Mutating a minibinder against a Nudix hydrolase domain

The target is a Nudix hydrolase domain-containing protein from the Terrabacteria group.

Target sequence: MPICINQNGDVFDEFLPVSEEEAAQMNLDFPITHALVVARNKDGFLLLHNTWKNHWELPGGILEPGESLRECAIREMAEETNQTSDHVTFRGMMKFRLKDGRIEYGGLFCADIDQERPFVINNEASRIVFWDGQQDIGYIDEIDKELLKYY

Starting binder: VIFSVSLAELALAMFFRLSWRSSTASLRRLLPRFRAAIEQLAADGGDAEEREYYQEQAELIERELARRQ

Co-folded model of the target and the binder:
Amino acid sequence: MPICINQNGDVFDEFLPVSEEEAAQMNLDFPITHALVVARNKDGFLLLHNTWKNHWELPGGILEPGESLRECAIREMAEETNQTSDHVTFRGMMKFRLKDGRIEYGGLFCADIDQERPFVINNEASRIVFWDGQQDIGYIDEIDKELLKYY
Amino acid sequence: VIFSVSLAELALAMFFRLSWRSSTASLRRLLPRFRAAIEQLAADGGDAEEREYYQEQAELIERELARRQ
Repeated sequence: MPICINQNGDVFDEFLPVSEEEAAQMNLDFPITHALVVARNKDGFLLLHNTWKNHWELPGGILEPGESLRECAIREMAEETNQTSDHVTFRGMMKFRLKDGRIEYGGLFCADIDQERPFVINNEASRIVFWDGQQDIGYIDEIDKELLKYY
Repeated sequence: VIFSVSLAELALAMFFRLSWRSSTASLRRLLPRFRAAIEQLAADGGDAEEREYYQEQAELIERELARRQ
């Protein structure tokens, strides 16, 4: 029934393959709070190592006041990884049931990175990788790893 | 009054301050907005329960930011 569960107990409950226009007009039963990005280049999927969570995860974060999901996705990718893309595509809405019982929706975007930029240390990430799906880089959040399938 | 966004939008952002995906940078940008809203409510003679709620949320953000250091 749920798509997957991570070690923290958060549940990826459902994926809604709606268009970006449909998502902007939806009246969902719970708040839309964040955006995540599945980005890749020729070497693999963009992941960041979160310094305070101590795991690998997708770039992304919460909406700020007045910000669209697309603006959030682009901002968070740039802030956390110093990567940008001219080809950012909406994939759909994600429904999560969190360990504390809260339910949140997020927007999932995909991006193609044509020119890798150097990593810049920041408040969220200690390093990045373009992960080929095979090398052992340590623990990757199970939900974020599952989301790579939606590229 | 520092209203770069509507009160409804600020209330929505406060609802999300401890979202599972809250980035440290976003929390740092949100905290002064919470503080300004609390000050405005105090200046306007606003509802004490509403002001206390926003103060509690700001304190939660402060503790979370400290935890991440």

All structures and effects here come from comparing computer predictions, and none is measured.

Round 1. The binder's mutations are phenylalanine 16 to histidine, tryptophan 20 to leucine and arginine 68 to tyrosine. Phe16 has no steady contact, loop residue Trp20 nestles among target Asp10, His34, Phe96, Leu98 and Ile143, and Arg68 touches target Trp52. The set is predicted to destabilize the complex severely, leaving no reliable pose. Leucine may be too small for that largely hydrophobic pocket.

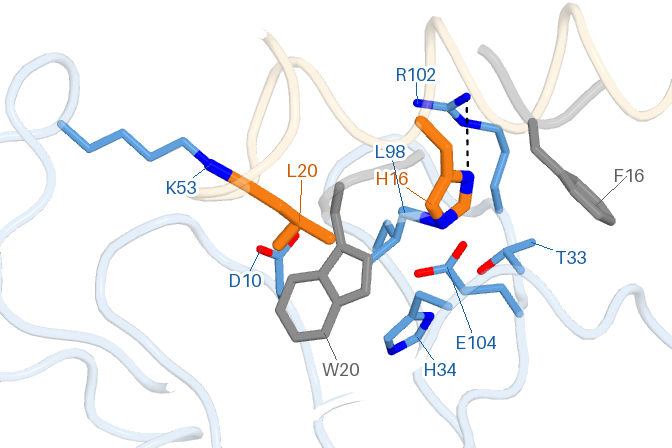
Tryptophan 20 to leucine and phenylalanine 16 to histidine near target His34 and Leu98, with old side chains gray, new ones orange and target residues blue. Here and below, any dashes link polar atoms that lie close in one sampled model; a bond that most other predictions lack is treated as absent in the text.

Round 2. Serine 19 to aspartate and serine 22 to valine alter the same loop. Ser19 hydrogen-bonds to target Thr33 and Glu104, and Ser22 touches target Ile62. Predicted binding is about unchanged, so the baseline stays. In a shifted pose, Asp19 meets target Trp52 and Val22 keeps the Ile62 contact. Gains and losses may cancel.

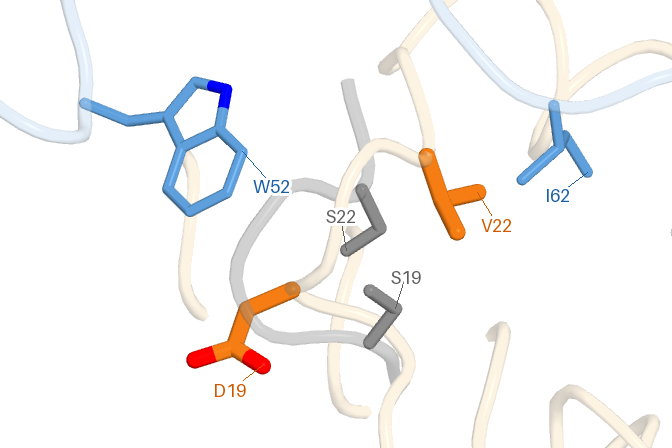
Serine 19 to aspartate and serine 22 to valine, overlaid near target Trp52 and Ile62.

Round 3. Next come arginine 21 to leucine and arginine 33 to histidine. Arg21 lies along target His34, Leu36 and Gly61 and pairs with Asp144, while Arg33 touches target Pro65. This is expected to hurt badly, and no dependable pose emerges. Leucine cannot form the salt bridge, a plausible cause.

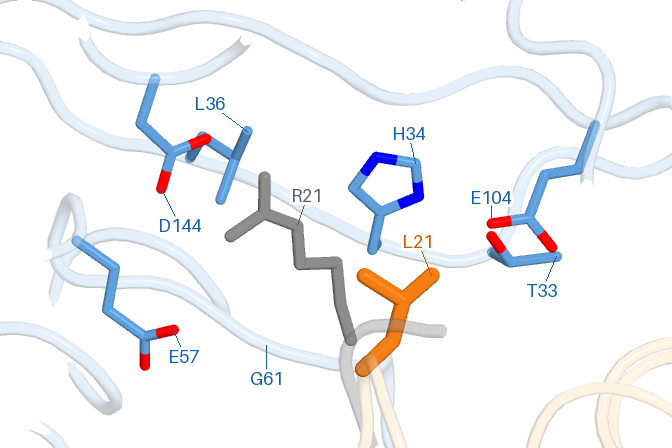
Arginine 21 to leucine near target His34, Leu36 and Asp144.

Round 4. This round combines arginine 21 to lysine, serine 23 to lysine and arginine 28 to glutamine. Arg21 bridges to target Asp144, while Ser23 and Arg28 hydrogen-bond to target Glu76 and Asn123, respectively. The trio is predicted to strengthen binding and becomes the baseline. Lys21 pairs with target Glu57 and Asp144, Lys23 pairs with Glu57 and Glu80 and bonds to the Gly60 backbone, and Gln28 still reaches Asn123. Added positive charge probably suits this acidic cluster, though no mutation is isolated.

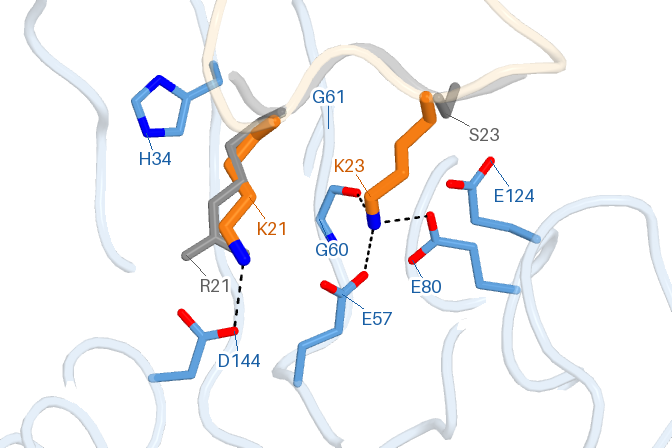
Arginine 21 to lysine and serine 23 to lysine among target Glu57, Glu80 and Asp144.

Round 5. Helix 1 takes phenylalanine 16 to tyrosine and leucine 18 to glutamate. Phe16 now contacts target Thr33, Ile62 and Leu63, and Leu18 rests against target Arg102, bonding to it through the backbone. Binding is predicted to weaken sharply. Tyr16 keeps only Thr33, and Glu18 pairs with Arg102 but approaches target Asp100. Lost hydrophobic contact and charge repulsion may outweigh the new bridge.

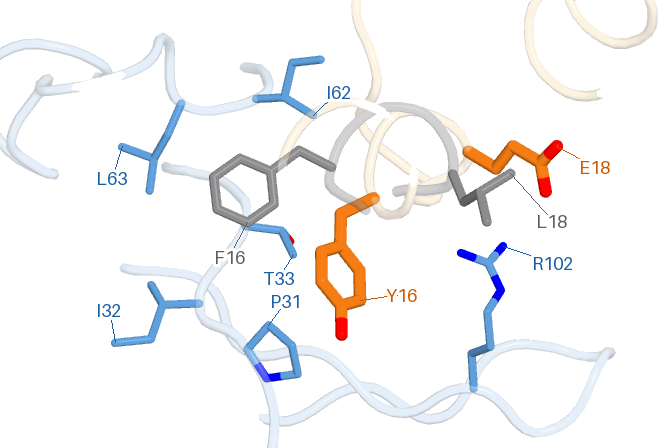
Phenylalanine 16 to tyrosine and leucine 18 to glutamate near target Thr33, Ile62 and Arg102.

Round 6. Alanine 13 to histidine and tyrosine 53 to arginine change helices 1 and 3 at positions without steady target contacts. They are predicted to stabilize the complex, and both carry forward. His13 reaches target Pro31, perhaps extending the interface, while Arg53 makes no lasting contact and its role is unclear.

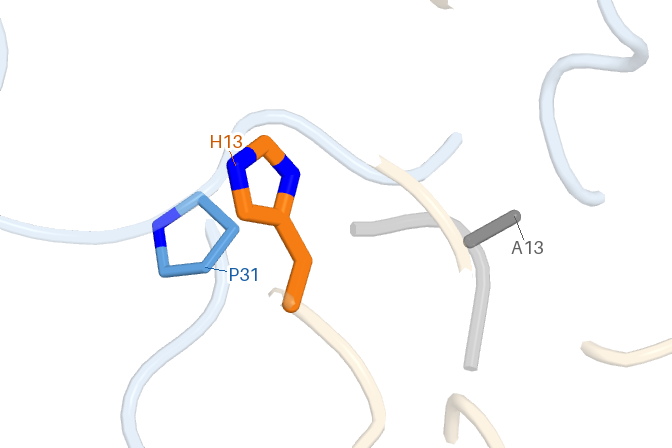
Alanine 13 to histidine, overlaid beside target Pro31.

Round 7. Lysine 21 to arginine comes with arginine 29 to alanine. Lys21 bridges to target Asp144 and bonds backbone to backbone with Ile62, and Arg29, in helix 2, bridges to target Glu64 and Glu79. The pair is expected to hurt considerably. The binder moves, and Arg21 keeps Asp144 but drops the Ile62 bond. Ala29 loses both bridges, which may have anchored the helix.

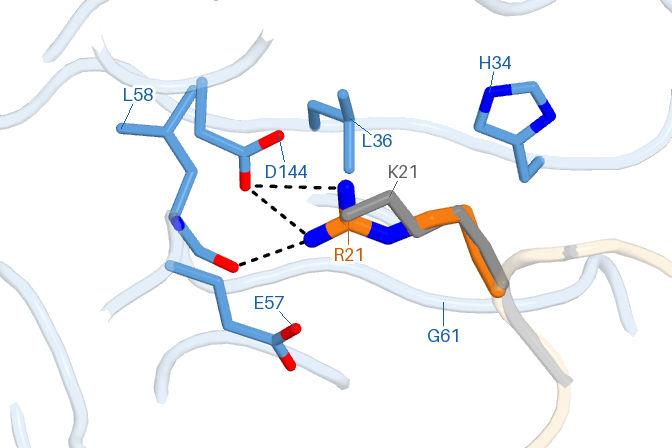
Lysine 21 to arginine near target His34, Leu58 and Asp144.

Round 8. The mutations are arginine 33 to proline and glutamate 64 to methionine. Binder Arg33 leans on target Pro65, and binder Glu64 grazes target Trp52. Together they are predicted to destabilize the complex markedly. The pose changes, Pro33 loses contact and Met64 only brushes target Arg102. Proline, lacking a backbone NH, may distort helix 2.

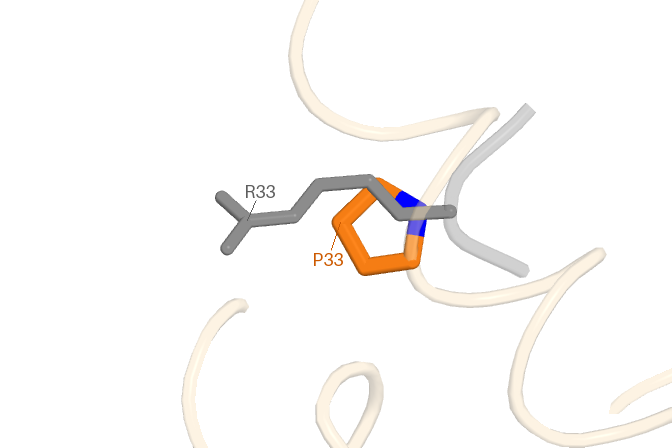
Arginine 33 to proline in overlay, with no target residue close enough to draw.

Round 9. Leucine 10 to asparagine accompanies lysine 23 to isoleucine. Leu10 touches target Pro65, and Lys23 pairs with target Glu57 and Glu80. This is predicted to weaken binding greatly, with no trustworthy pose. Isoleucine cannot balance those acids, and asparagine offers the proline ring less hydrophobic surface.

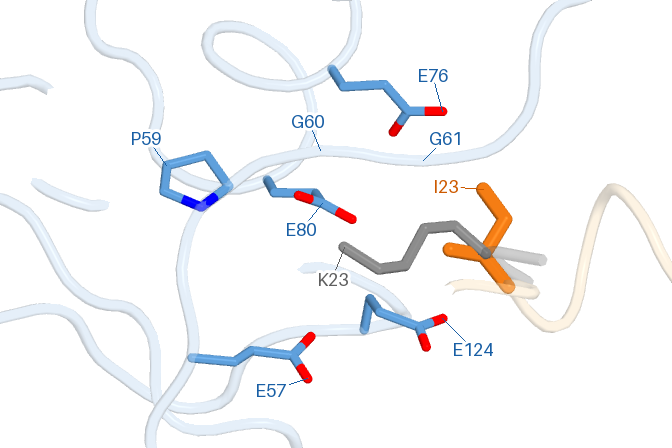
Lysine 23 to isoleucine near target Glu57, Gly60 and Glu80.

Round 10. Here we have phenylalanine 3 to tyrosine, leucine 18 to glutamine and glutamate 64 to arginine. Phe3 contacts target Ile32 and Leu63, Leu18 bonds to target Arg102, and binder Glu64 skims target Trp52. Expect these to hurt substantially. The binder shifts, and none of the new residues holds a contact. Greater polarity at 3 and 18 may be responsible.

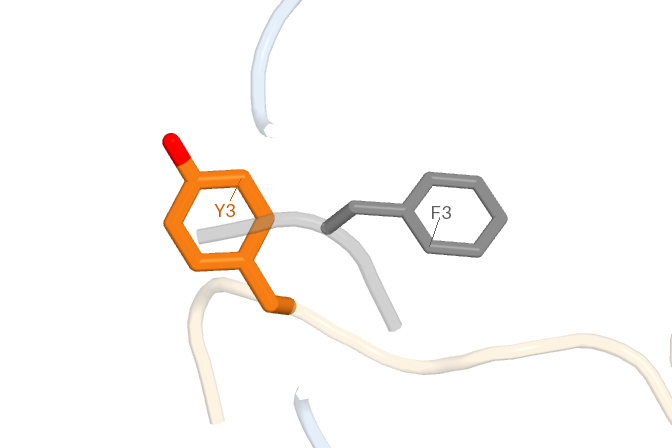
Phenylalanine 3 to tyrosine in overlay, with no target residue within drawing range.

Round 11. Leucine 18 to arginine is paired with lysine 23 to arginine. Leu18's backbone bonds to target Arg102, and Lys23 bridges to target Glu57 and Glu80. The complex is predicted to be strongly destabilized. Arg23 adds a bridge to target Glu124 but nears target Lys53, while Arg18 loses Arg102 and nears target Lys99. Repulsion may offset the extra bridge.

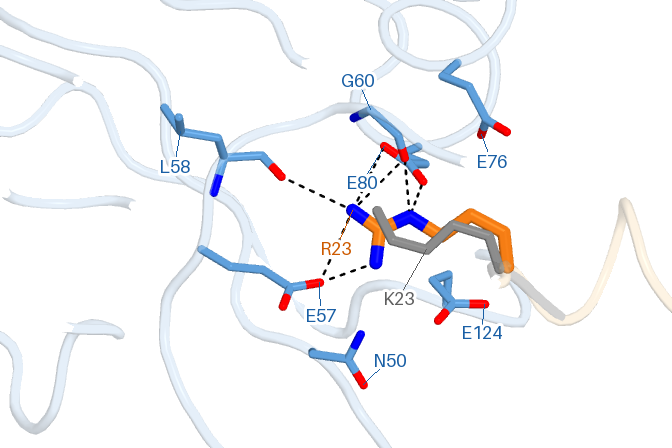
Lysine 23 to arginine among target Glu57, Glu80 and Glu124.

Round 12. Helix 2 receives alanine 25 to proline and isoleucine 38 to valine. Ala25 lightly touches target Glu79 and Glu124, and Ile38 has no steady partner. The pair is expected to help and becomes the baseline. The new residues add almost no contact, but binder Glu9 now bonds to the target's Gly66 backbone and His13 meets target Glu64 and Pro65. Proline often suits a helix's first turn and may steady it here.

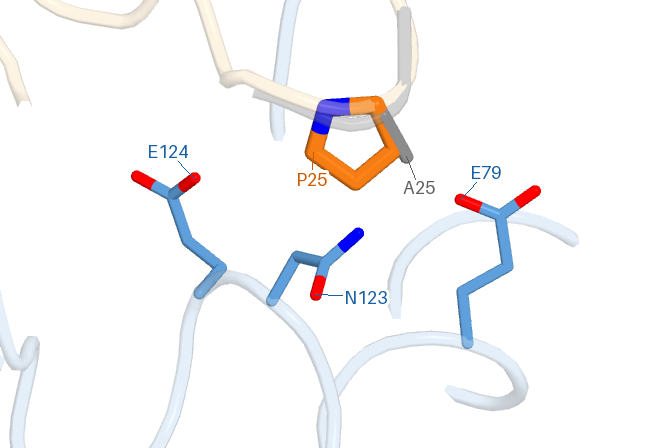
Alanine 25 to proline beside target Glu79, Asn123 and Glu124.

Round 13. The set is glutamate 9 to isoleucine, leucine 18 to isoleucine and tryptophan 20 to methionine. Glu9 bonds to target Gly66, Leu18 lies against target Arg102, and Trp20 fills its pocket, hydrogen-bonding to target His34. Binding is predicted to weaken steeply. Ile9 loses its bond, Ile18 keeps only the backbone bond, and Met20 moves to target Trp52 and Lys53. As in round 1, the pocket seems to need the large ring.

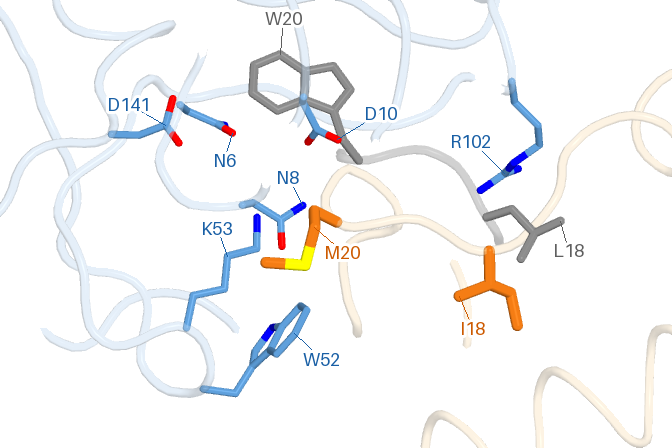
Tryptophan 20 to methionine and leucine 18 to isoleucine near target Trp52, Lys53 and Arg102.

Round 14. Lysine 21 to arginine returns, with leucine 30 to methionine and arginine 68 to serine. The old residues contact target Glu57, Ile62 and Asp144 (Lys21), Pro65 (Leu30) and Trp52 (Arg68). This is expected to hurt a great deal. The pose moves, Met30 loses contact and Ser68 just skims Trp52 and Lys53. Arg21 keeps its bridges but again lacks the Ile62 backbone bond, so its bulk may displace the loop.

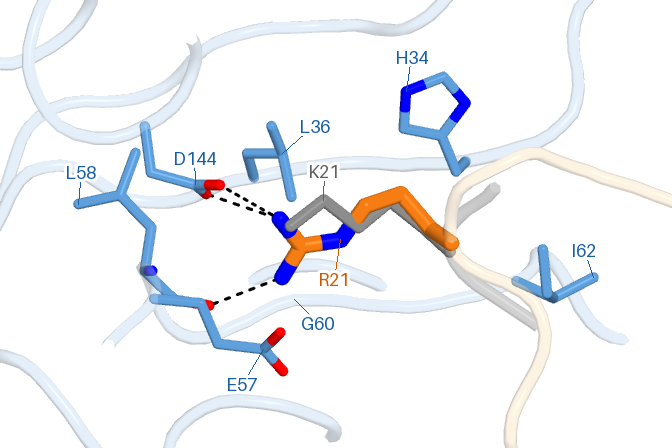
Lysine 21 to arginine near target Glu57, Ile62 and Asp144.

Round 15. Lysine 23 to histidine joins arginine 68 to lysine. Lys23 reaches into the target's acidic cluster, and Arg68 rests on target Trp52. These are predicted to destabilize the complex heavily, and the binder's placement becomes uncertain. Histidine, shorter and mostly neutral, probably cannot replace lysine's bridges.

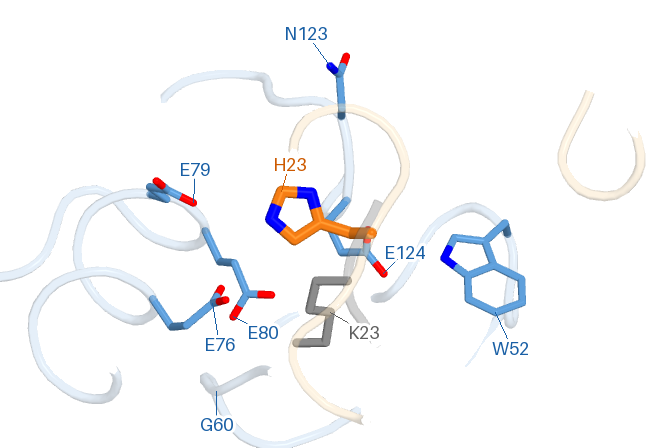
Lysine 23 to histidine, overlaid on the earlier pose near target Glu76, Glu80 and Glu124.

Round 16. Now it is histidine 13 to valine and lysine 23 to phenylalanine. His13 bonds to the target's Leu63 backbone, and Lys23 pairs with target Glu57 and Glu80. They are predicted to weaken binding drastically, and no convincing pose remains. Neither new side chain can hydrogen-bond, so either could be responsible.

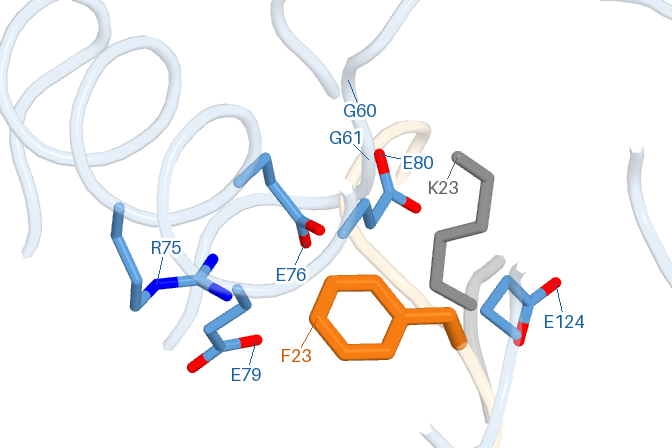
Lysine 23 to phenylalanine, overlaid on the earlier pose near target Gly60 and Glu80.

Round 17. Leucine 18 to isoleucine comes with lysine 23 to leucine, at residues contacting target Arg102 and the acidic cluster, respectively. The combination is expected to hurt severely and yields no reliable pose. Ile18 allowed a pose in round 13, which points toward the lost charge at 23.

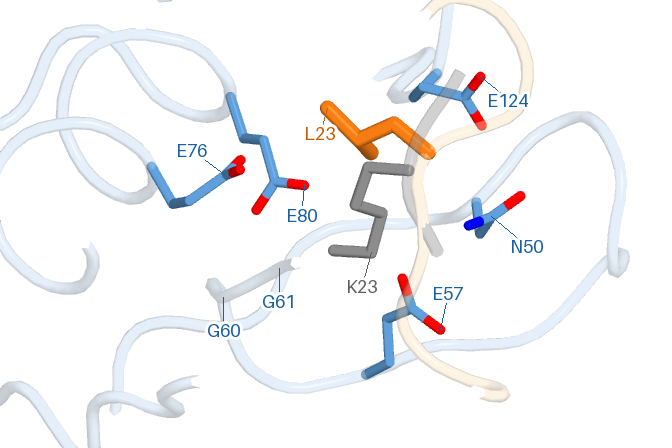
Lysine 23 to leucine among target Glu57, Glu76 and Glu80.

Round 18. Leucine 18 to isoleucine recurs with arginine 68 to phenylalanine. Leu18 lies against target Arg102, and Arg68 against target Trp52. A large destabilization of the complex is predicted. Ile18 retains only its backbone bond, and Phe68 meets target Asn8 and Lys53 in a shifted pose. That shift separates binder Glu9 and His13 from the target's 64–66 loop, a likely cost.

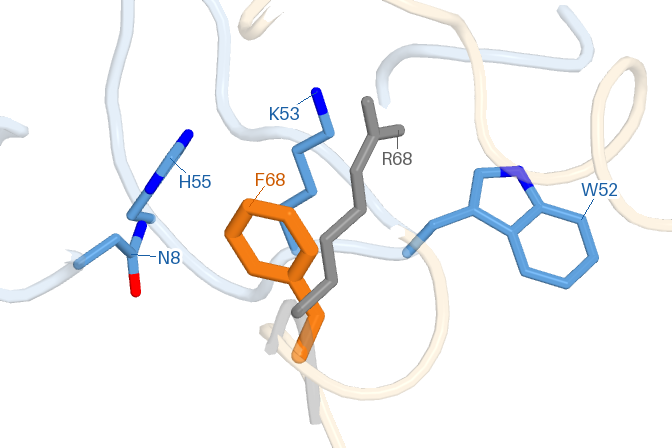
Arginine 68 to phenylalanine, overlaid near target Asn8, Trp52 and Lys53.

Round 19. The mutations are leucine 18 to tyrosine, serine 19 to threonine and threonine 24 to asparagine. The old residues hydrogen-bond to target Arg102, Glu104 and Glu124, respectively. Binding is predicted to weaken greatly, with no credible pose. Larger side chains may crowd the loop's ends, though the cause is unresolved.

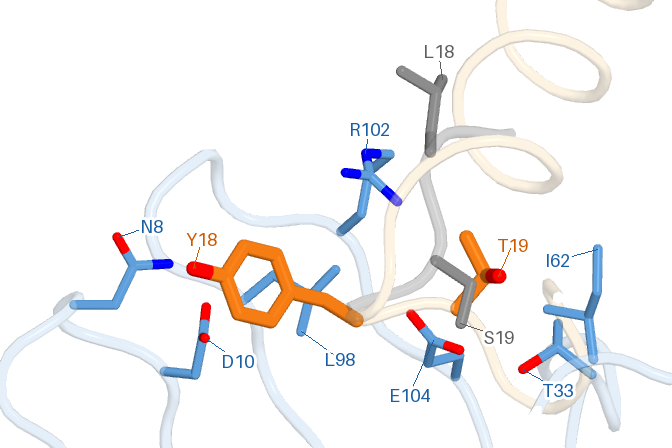
Serine 19 to threonine and leucine 18 to tyrosine, overlaid on the earlier pose near target Arg102 and Glu104.

The best design is the round 12 baseline, which carries the mutations from rounds 4, 6 and 12 and is predicted to bind far more strongly than the start.

Final binder: VIFSVSLAELALHMFFRLSWKSKTPSLQRLLPRFRAAVEQLAADGGDAEERERYQEQAELIERELARRQ

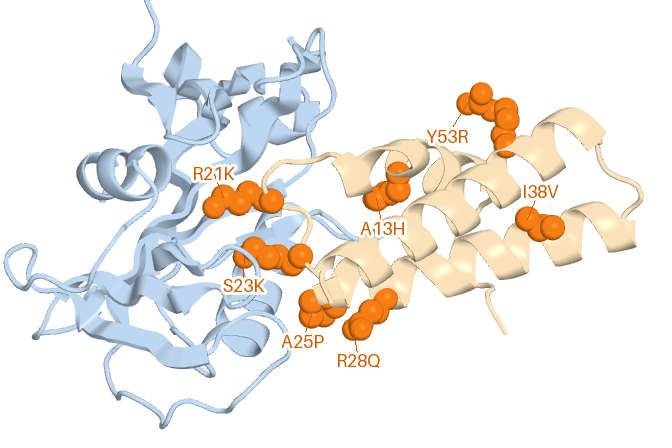
The final complex, with the target pale blue, the binder pale orange and mutated side chains as orange spheres.

The predictions favor a binder loop that puts a large aromatic, Trp20, against target Phe96, Leu98 and Ile143, and two lysines, Lys21 and Lys23, among target Glu57, Glu80 and Asp144. Around it, they favor Leu18 against target Arg102, a small polar Thr24 at target Glu124, and a positive Arg29 between target Glu64 and Glu79. Binder Glu9, His13, Phe16, Leu30 and Arg33 hold the target's 62–66 stretch through backbone hydrogen bonds and nonpolar contact.

They argue against smaller residues at binder position 20, uncharged ones at 21 or 23, replacing Leu18, and proline within helix 2 beyond its first turn. Even arginine fares poorly in place of either lysine. Since mutations always came in groups, each of these preferences is an inference.